Editing a nanobody against an ImmA/IrrE family metallo-endopeptidase, one candidate at a time

The target is an ImmA/IrrE family metallo-endopeptidase from Sporolactobacillus, and the binder is a nanobody. Residue numbers simply count along each sequence as shown.

Target sequence: MSSRIDQIVAAHIKRFKTNDPFKIAAANNIMVKFWTFSNNEVFGIYRYERRNRFVFINRNLPISQQIFTCGHEVFHALYHTRMNTLFLSKNTLYPVGRFEREASEYSTKLLLYGISKNSDMTKESVCKEYGIPYEMQQYM

Starting binder sequence: QVQLQESGGGLVQAGGSLRLSCAVSGITVSDAIMYWYRQAPGKQRELVAIIAFDGDTDYADSAKGRFTISRDNTKNTVYLQMDNLKPEDTAVYYCNALLNGRQYWGQGTQVTVSS

Folding the sequences together gives this model.
Amino acid sequence: MSSRIDQIVAAHIKRFKTNDPFKIAAANNIMVKFWTFSNNEVFGIYRYERRNRFVFINRNLPISQQIFTCGHEVFHALYHTRMNTLFLSKNTLYPVGRFEREASEYSTKLLLYGISKNSDMTKESVCKEYGIPYEMQQYM
Amino acid sequence: QVQLQESGGGLVQAGGSLRLSCAVSGITVSDAIMYWYRQAPGKQRELVAIIAFDGDTDYADSAKGRFTISRDNTKNTVYLQMDNLKPEDTAVYYCNALLNGRQYWGQGTQVTVSS
């Protein structure tokens, strides 16, 4: 039943003792910076420069979305290390490739790890609370 | 158990200065990402400043050059020094702590800048 991403999330929780992506970034020497982007649809970017891994998060996002974006970009830093990536709002016209889907799946499962599923809470309300994009409900 | 208490707000003349304090209990401020937000009547809450657990800071464009976020780990307190205040800085100012995926908010302190 476990996917590749499920196995990675479980391993990270065990290794780093947290589901907080900012703490996971710090533990892996990933530089997290807050940034203003001219295009407000940009959630964040990942850049690999001169052997350093940089995650830039749009400071104007609600904090819950900053957390989600951090998890998304940390996955790029760890598993797509040499790729420079751009994380955009779901309302863009650009197609979402496999690497972006993996990063979002990781962040979704990381943030929800160990959270008791309550029949009184809809998947939509959970996504809103945790800053998770609507289409990620499929990984819940 | 986690409590954030803002203080230091008040009425000040344009061009003046004010220092806000956020006293924190229940968590250690150096473990968290600490934020200052503000909200004017009828407007959305907006970011003012950030201090990360490594001490790195960041500011909204409206605050750069005038406001300084800092912390005192021995007092478990975060500060916002506000200089050259303008009437548009009038708002309720809120402290927020982000730790282990959870947000904690203070009740806010009113800052009013008269011309």
């Amino acid at each position: 039943m476990s996917s590749r991403i499920d196995q990675i999330v479980a391993a990270h929780i065990k290794r780093f003792k947290t589901n907080d992506p900012f703490k996971i970034a710090a533990a892996n020497n990933i530089m997290v910076k807050f940034w203003t982007f001219s295009n407000n649809e940009v959630f964040g970017i990942y850049r690999y420069e001169r052997r350093n891994r940089f995650v830039f998060i749009n400071r104007n996002l609600p904090i819950s979305q900053q957390i989600f974006t951090c998890g998304h970009e940390v996955f790029h830093a760890l598993y797509h290390t040499r790729m420079n990536t751009l994380f955009l709002s779901k309302n863009t016209l650009y197609p979402v490739g496999r690497f972006e889907r993996e990063a979002s799946e990781y962040s979704t499962k990381l943030l929800l790890y160990g959270i008791s599923k309550n029949s009184d809470m809809t998947k939509e309300s959970v996504c809103k609370e945790y800053g998770i994009p609507y289409e990620m409900q499929q990984y819940m | 158990q986690v409590q954030l208490q803002e203080s230091g707000g008040g009425l000040v003349q344009a061009g003046g200065s004010l220092r806000l304090s956020c006293a924190v209990s229940g968590i250690t401020v150096s473990d968290a990402i600490m934020y200052w937000y503000r909200q004017a009547p009828g407007k959305q809450r907006e970011l003012v400043a950030i201090i990360a657990f490594d001490g790195d800071t960041d500011y909204a464009d409206s605050a750069k050059g005038r406001f300084t976020i800092s912390r005192d780990n021995t007092k478990n307190t975060v500060y916002l020094q506000m200089d050259n205040l303008k009437p548009e800085d009038t708002a309720v100012y809120y402290c927020n702590a982000l730790l282990n995926g959870r947000q904690y908010w203070g009740q806010g302190t009113q800052v009013t800048v008269s011309s």

Everything below, structures and outcomes alike, comes from a structure prediction model, and none of it has been tested at the bench.

The first candidate carries Leu98Tyr plus Gln103Leu, both in CDR3 of the binder. In the starting design, Leu98 packs against the target's Phe22, Ile63 and Ile67, and Gln103 rests on Ile63. I'd call Leu98Tyr plus Gln103Leu a heavy loser for binding the target, as predicted, so the starting design remains the current lead. The model can't settle on a placement for this variant, which leaves no new contacts to read. One possible reason is that tyrosine is bulkier than leucine and brings a polar hydroxyl to a greasy patch, but with two edits made together, neither can be blamed alone.

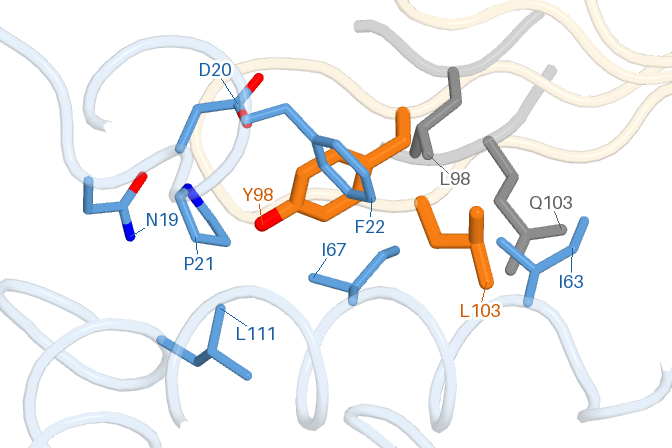
Close-up of Leu98Tyr plus Gln103Leu, with the old side chains in gray, the new ones in orange and target residues including Phe22, Ile63 and Ile67 in blue. The close-ups each come from a single predicted structure, whose polar contacts are dashed; the text goes by what most predictions agree on, which may be fewer bonds.

The next candidate is Tyr35Trp, in CDR1. Tyr35 packs on the target's Ile63 and hydrogen-bonds to its Gln66. According to the prediction, Tyr35Trp makes the binder far worse at holding the target, and the lead stays as it was. Again there is no trustworthy placement to inspect. Tryptophan is still aromatic, but it is larger and lacks tyrosine's hydroxyl, so a ring by itself is probably not enough here.

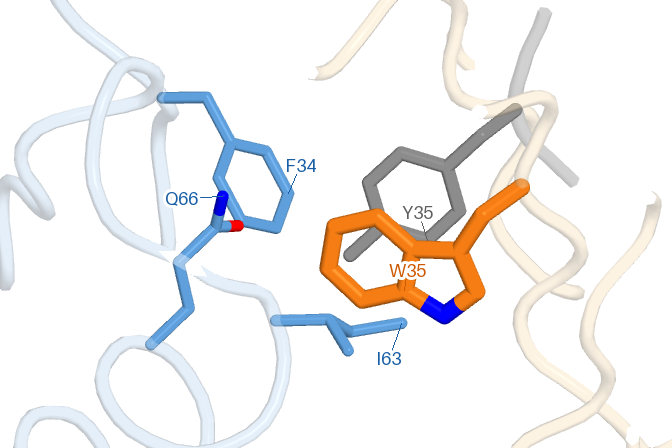
Close-up of Tyr35Trp beside the target's Phe34, Ile63 and Gln66.

Now to CDR2, with Phe53Val. Phe53 sits against the target's Phe22, Lys23 and Ala26. The Phe53Val variant shows greatly reduced predicted binding to the target, so it isn't carried forward. The predicted complex loses its definition, and valine's contacts can't be listed. Valine is also greasy but much smaller and has no ring, so it likely covers less of this surface.

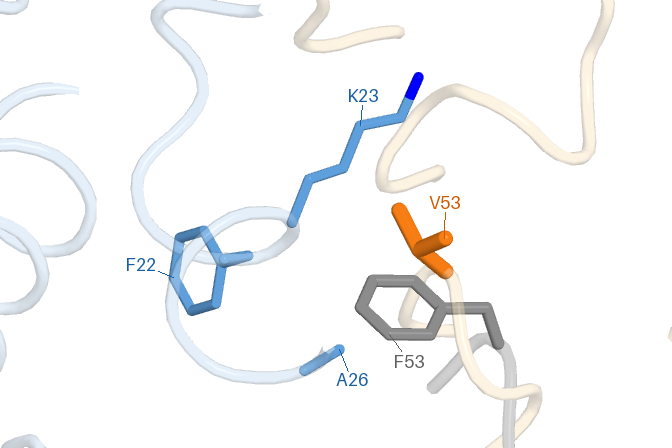
Close-up of Phe53Val beside the target's Phe22, Lys23 and Ala26.

Ile33Phe goes back to CDR1. Ile33 packs on the target's Phe22. Per the model, binding after Ile33Phe, relative to the current lead, moves sharply downward, and isoleucine stays. The model offers no reliable position for the new phenylalanine. Since both side chains are hydrophobic, the likelier problem is size: the ring may be too big for the space isoleucine fills.

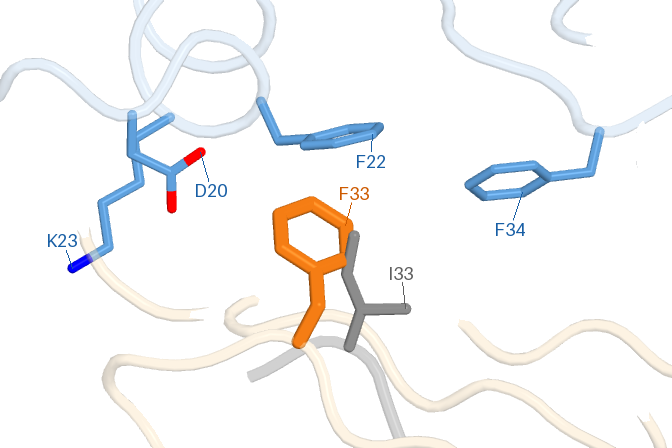
Close-up of Ile33Phe beside the target's Asp20, Phe22, Lys23 and Phe34.

Position 35 comes up again with Tyr35Leu. The tyrosine it replaces is the one that packs on the target's Ile63 and hydrogen-bonds to Gln66. I'd call Tyr35Leu another heavy loser for binding the target, by prediction, and the lead doesn't change. No dependable interface comes out of the modelling. Leucine can offer grease to Ile63 but can't hydrogen-bond to Gln66 through its side chain, which fits the idea that tyrosine's mix of ring and hydroxyl matters.

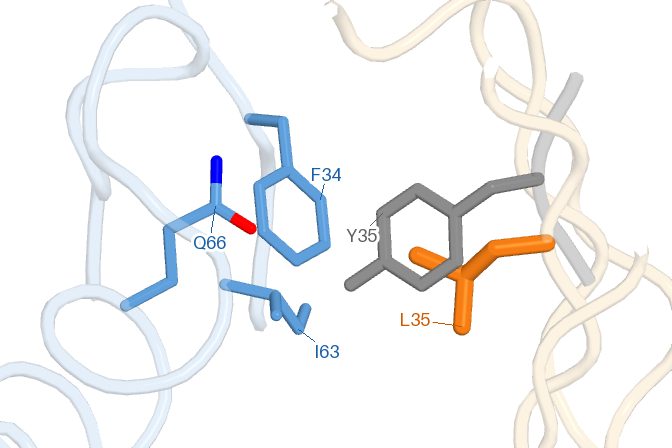
Close-up of Tyr35Leu beside the target's Phe34, Ile63 and Gln66.

The next candidate pairs Asp31Glu in CDR1 with Thr57Ile in CDR2. Asp31 makes a hydrogen bond to the target's Lys23 through its backbone, and Thr57 has no steady contact with the target. According to the prediction, Asp31Glu plus Thr57Ile makes the binder far better at holding the target, and both edits go into the current lead. Glu31 keeps the same backbone hydrogen bond to Lys23, and Ile57 still has no steady target contact. The contacts therefore don't explain the large gain, and nothing here says which edit, or whether both, produces it.

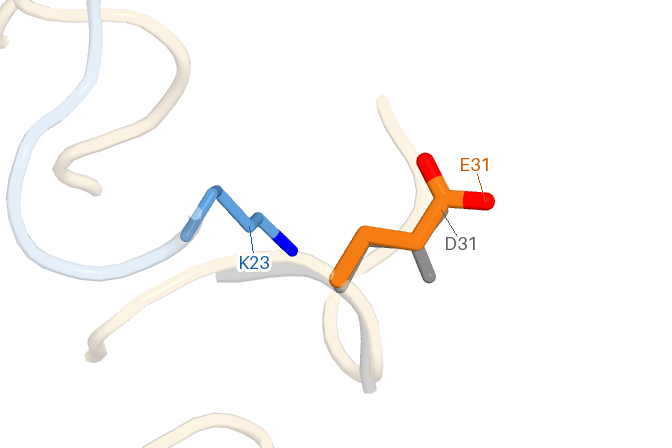
Close-up of Asp31Glu beside the target's Lys23.

On that new lead, the next candidate is Ile33Phe plus Asn96Trp. Ile33 packs on the target's Phe22, while Asn96, in CDR3, packs on Ile63. The Ile33Phe plus Asn96Trp variant shows greatly reduced predicted binding to the target, so both edits are dropped. Once more the complex has no settled geometry. Ile33Phe already fails on its own in the earlier background, so its extra bulk is a reasonable suspect, but the effect of Asn96Trp can't be separated out.

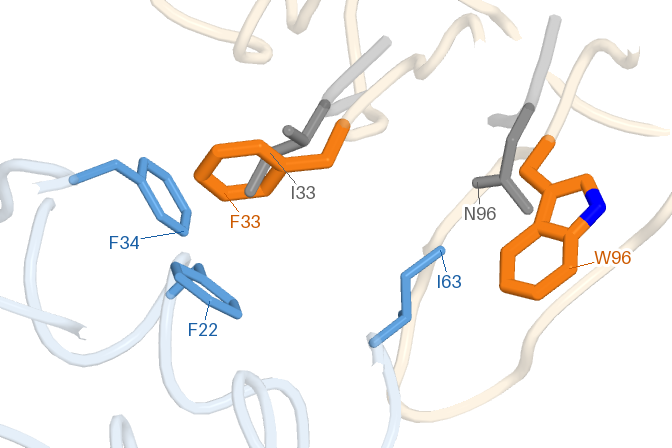
Close-up of Ile33Phe plus Asn96Trp beside the target's Phe22, Phe34 and Ile63.

Leu98Ile is a much quieter edit on paper. Leu98 packs on the target's Phe22, Ile63 and Ile67. Per the model, binding after Leu98Ile, relative to the current lead, moves sharply downward, and leucine is kept. The prediction gives isoleucine no firm place at the interface. The two side chains have the same atoms and are equally greasy, differing only in where they branch, so shape seems to matter here as well as hydrophobicity.

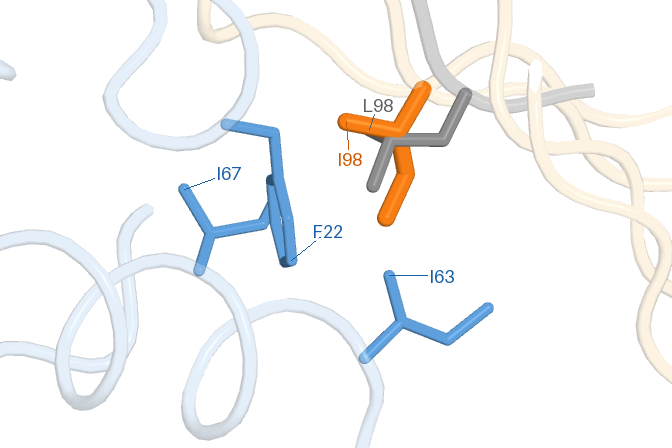
Close-up of Leu98Ile beside the target's Phe22, Ile63 and Ile67.

Tyr35Thr plus Leu98Gly changes two residues already discussed: Tyr35, which touches the target's Ile63 and hydrogen-bonds to Gln66, and Leu98, which packs on Phe22, Ile63 and Ile67. I'd call Tyr35Thr plus Leu98Gly a heavy predicted loser for binding the target, and the lead stands. The model finds no convincing way to dock this version. Threonine keeps a hydroxyl but no ring, and glycine has no side chain at all, so the pair probably gives up much of the greasy contact. How the damage divides between them is unknown.

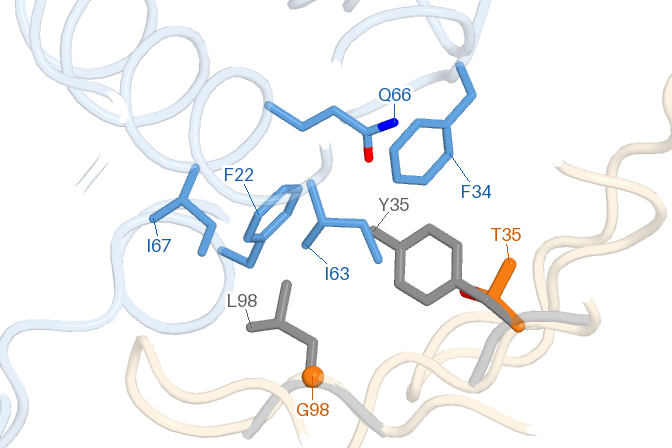
Close-up of Tyr35Thr plus Leu98Gly, laid onto the earlier design's pose, beside target residues including Phe22, Ile63, Gln66 and Ile67.

Ile50Asp moves to CDR2, where Ile50 packs on the target's Phe34. According to the prediction, Ile50Asp makes the binder far worse at holding the target, and it goes no further. There is no stable modelled interface left to describe. Putting a negative charge where a greasy side chain met an aromatic ring is a likely reason.

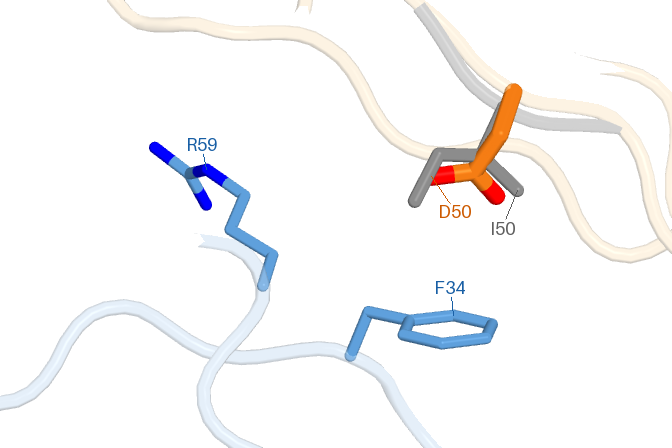
Close-up of Ile50Asp, laid onto the earlier design's pose, beside the target's Phe34 and Arg59.

Asp58Ser is also in CDR2. Asp58 packs on the target's Phe34 and Arg59 and forms a salt bridge with Arg59. The Asp58Ser variant shows greatly improved predicted binding to the target, and it becomes the current lead. The salt bridge is gone, but the side chain of Ser58 hydrogen-bonds to Phe34's backbone and also to Arg59, while still packing on Phe34. Elsewhere, the binder's Ile33 now packs on Phe34 too. My inference is that a small, neutral, polar side chain suits this spot better than a charged one.

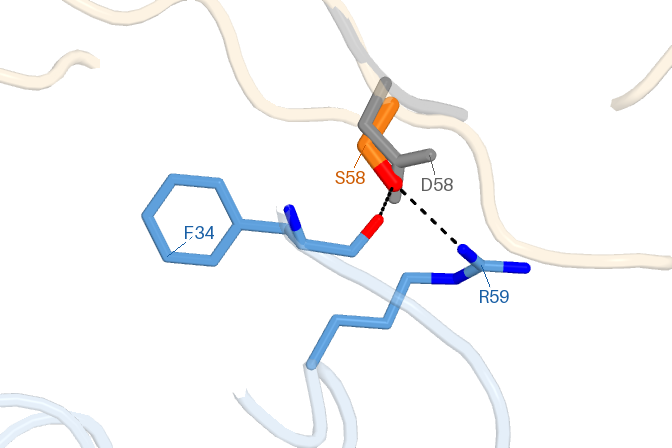
Close-up of Asp58Ser beside the target's Phe34 and Arg59.

Ile50Thr tests the Phe34 contact again with a milder change, since Ile50 still packs on that target ring. Per the model, binding after Ile50Thr, relative to the current lead, moves sharply downward, and isoleucine stays put. The placement falls apart in the prediction, as it does with aspartate. Threonine is uncharged but smaller and more polar than isoleucine, so charge alone can't be the whole story; lost hydrophobic contact fits both edits.

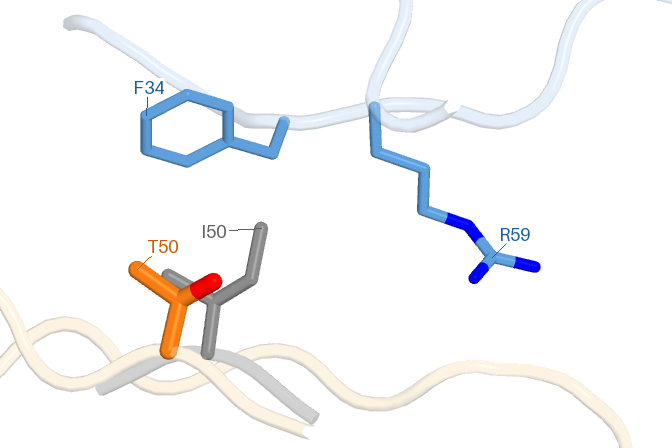
Close-up of Ile50Thr beside the target's Phe34 and Arg59.

Ala52Ser is a small edit in CDR2. Ala52 makes only marginal contact with the target's Phe34. I'd call Ala52Ser neutral for binding the target, as predicted, so the lead keeps its alanine. Ser52 has no steady contact with the target. With so little contact to lose, a flat result is plausible.

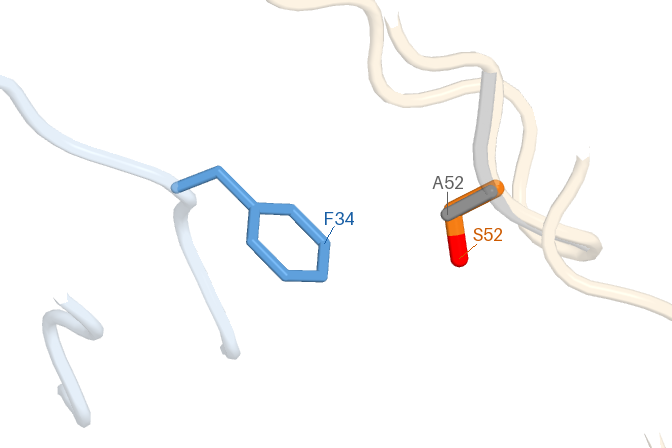
Close-up of Ala52Ser beside the target's Phe34.

Asn100Val is in CDR3, where the backbone of Asn100 hydrogen-bonds to the target's Asp20. According to the prediction, Asn100Val makes the binder worse at holding the target, a plain drop, and asparagine is retained. Val100 keeps that backbone hydrogen bond, so the listed contacts don't account for the loss. Perhaps a greasy side chain is less at home than a polar one near this polar loop.

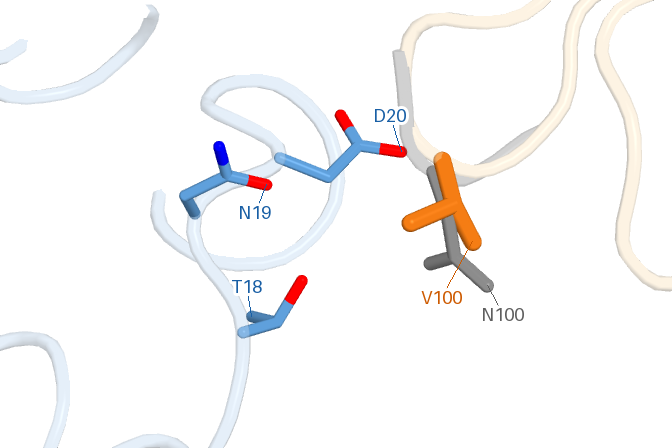
Close-up of Asn100Val beside the target's Thr18, Asn19 and Asp20.

Right next door is Gly101Ile. Gly101 has only slight contact with the target's Asp20 and Ile67. The Gly101Ile variant shows improved predicted binding to the target, a plain gain, and it is the new current lead. Ile101 packs on Asn19, Asp20, Ile67, Leu111 and Tyr130. Glycine has no side chain to offer, so the added hydrophobic contact is the likely source of the benefit.

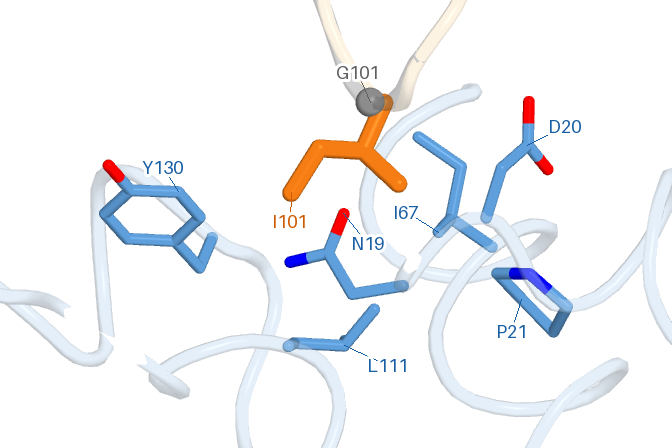
Close-up of Gly101Ile beside target residues including Asn19, Asp20, Ile67, Leu111 and Tyr130.

Ser58Tyr revisits the CDR2 serine, whose side chain hydrogen-bonds to Phe34's backbone and to Arg59 on the target. Per the model, binding after Ser58Tyr, relative to the current lead, moves neither up nor down to any real degree, so serine is kept. Tyr58 packs on the target's Lys33, Phe34 and Arg59, and the binder's Ile50 gains contact with Arg59. Against that, serine's hydrogen bonds go, as does a salt bridge between the binder's Asp61 and Arg59. Gains and losses may roughly cancel.

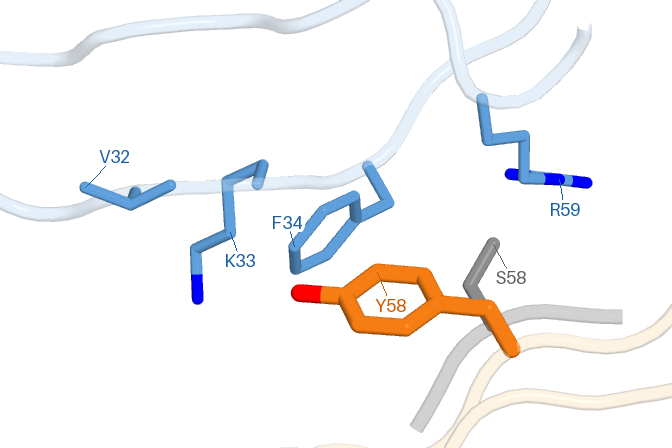
Close-up of Ser58Tyr beside the target's Val32, Lys33, Phe34 and Arg59.

The overall best is therefore the lead that has Asp31Glu, Thr57Ile, Asp58Ser and Gly101Ile together. It is predicted to bind far better than the starting design, with a confidently modelled interface.

Final binder sequence: QVQLQESGGGLVQAGGSLRLSCAVSGITVSEAIMYWYRQAPGKQRELVAIIAFDGDISYADSAKGRFTISRDNTKNTVYLQMDNLKPEDTAVYYCNALLNIRQYWGQGTQVTVSS

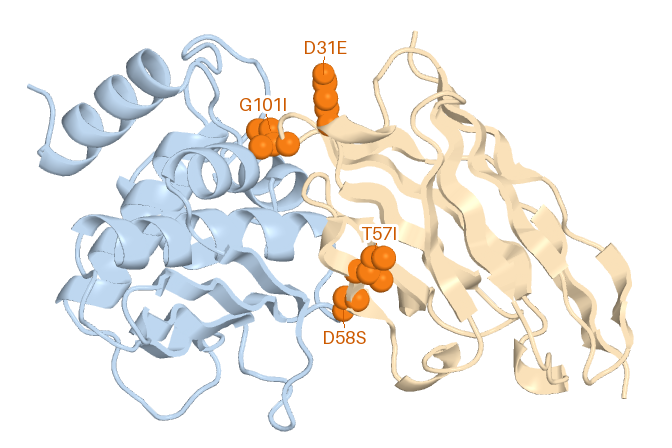
The whole final complex, with the target in pale blue, the binder in pale orange and the side chains that differ from the start as orange spheres.

So what does this target seem to want? The predictions favor a greasy core that is fussy about shape. At 98, leucine is preferred over even isoleucine, facing Phe22, Ile63 and Ile67. At 33, isoleucine is favored and phenylalanine is not. At 50, keep isoleucine against Phe34 and avoid aspartate or threonine. At 53, phenylalanine is favored over the smaller valine. Position 35 favors tyrosine, which pairs a ring for Ile63 with a hydrogen bond to Gln66; tryptophan and leucine each fail alone, and threonine fails alongside another edit.

Around the edge, position 58 favors a neutral side chain that can deal with both Phe34 and Arg59: serine and tyrosine come out about level, and serine is far ahead of aspartate. Position 101 rewards isoleucine over glycine, while neighboring 100 favors asparagine over valine, so extra grease isn't welcome everywhere on this loop. Position 52 tolerates alanine or serine. Glutamate at 31 with isoleucine at 57 is worth keeping as a pair, though the reason and the split of credit remain open. The same caution applies to Asn96Trp and Gln103Leu, which appear only in failing pairs and are never judged alone.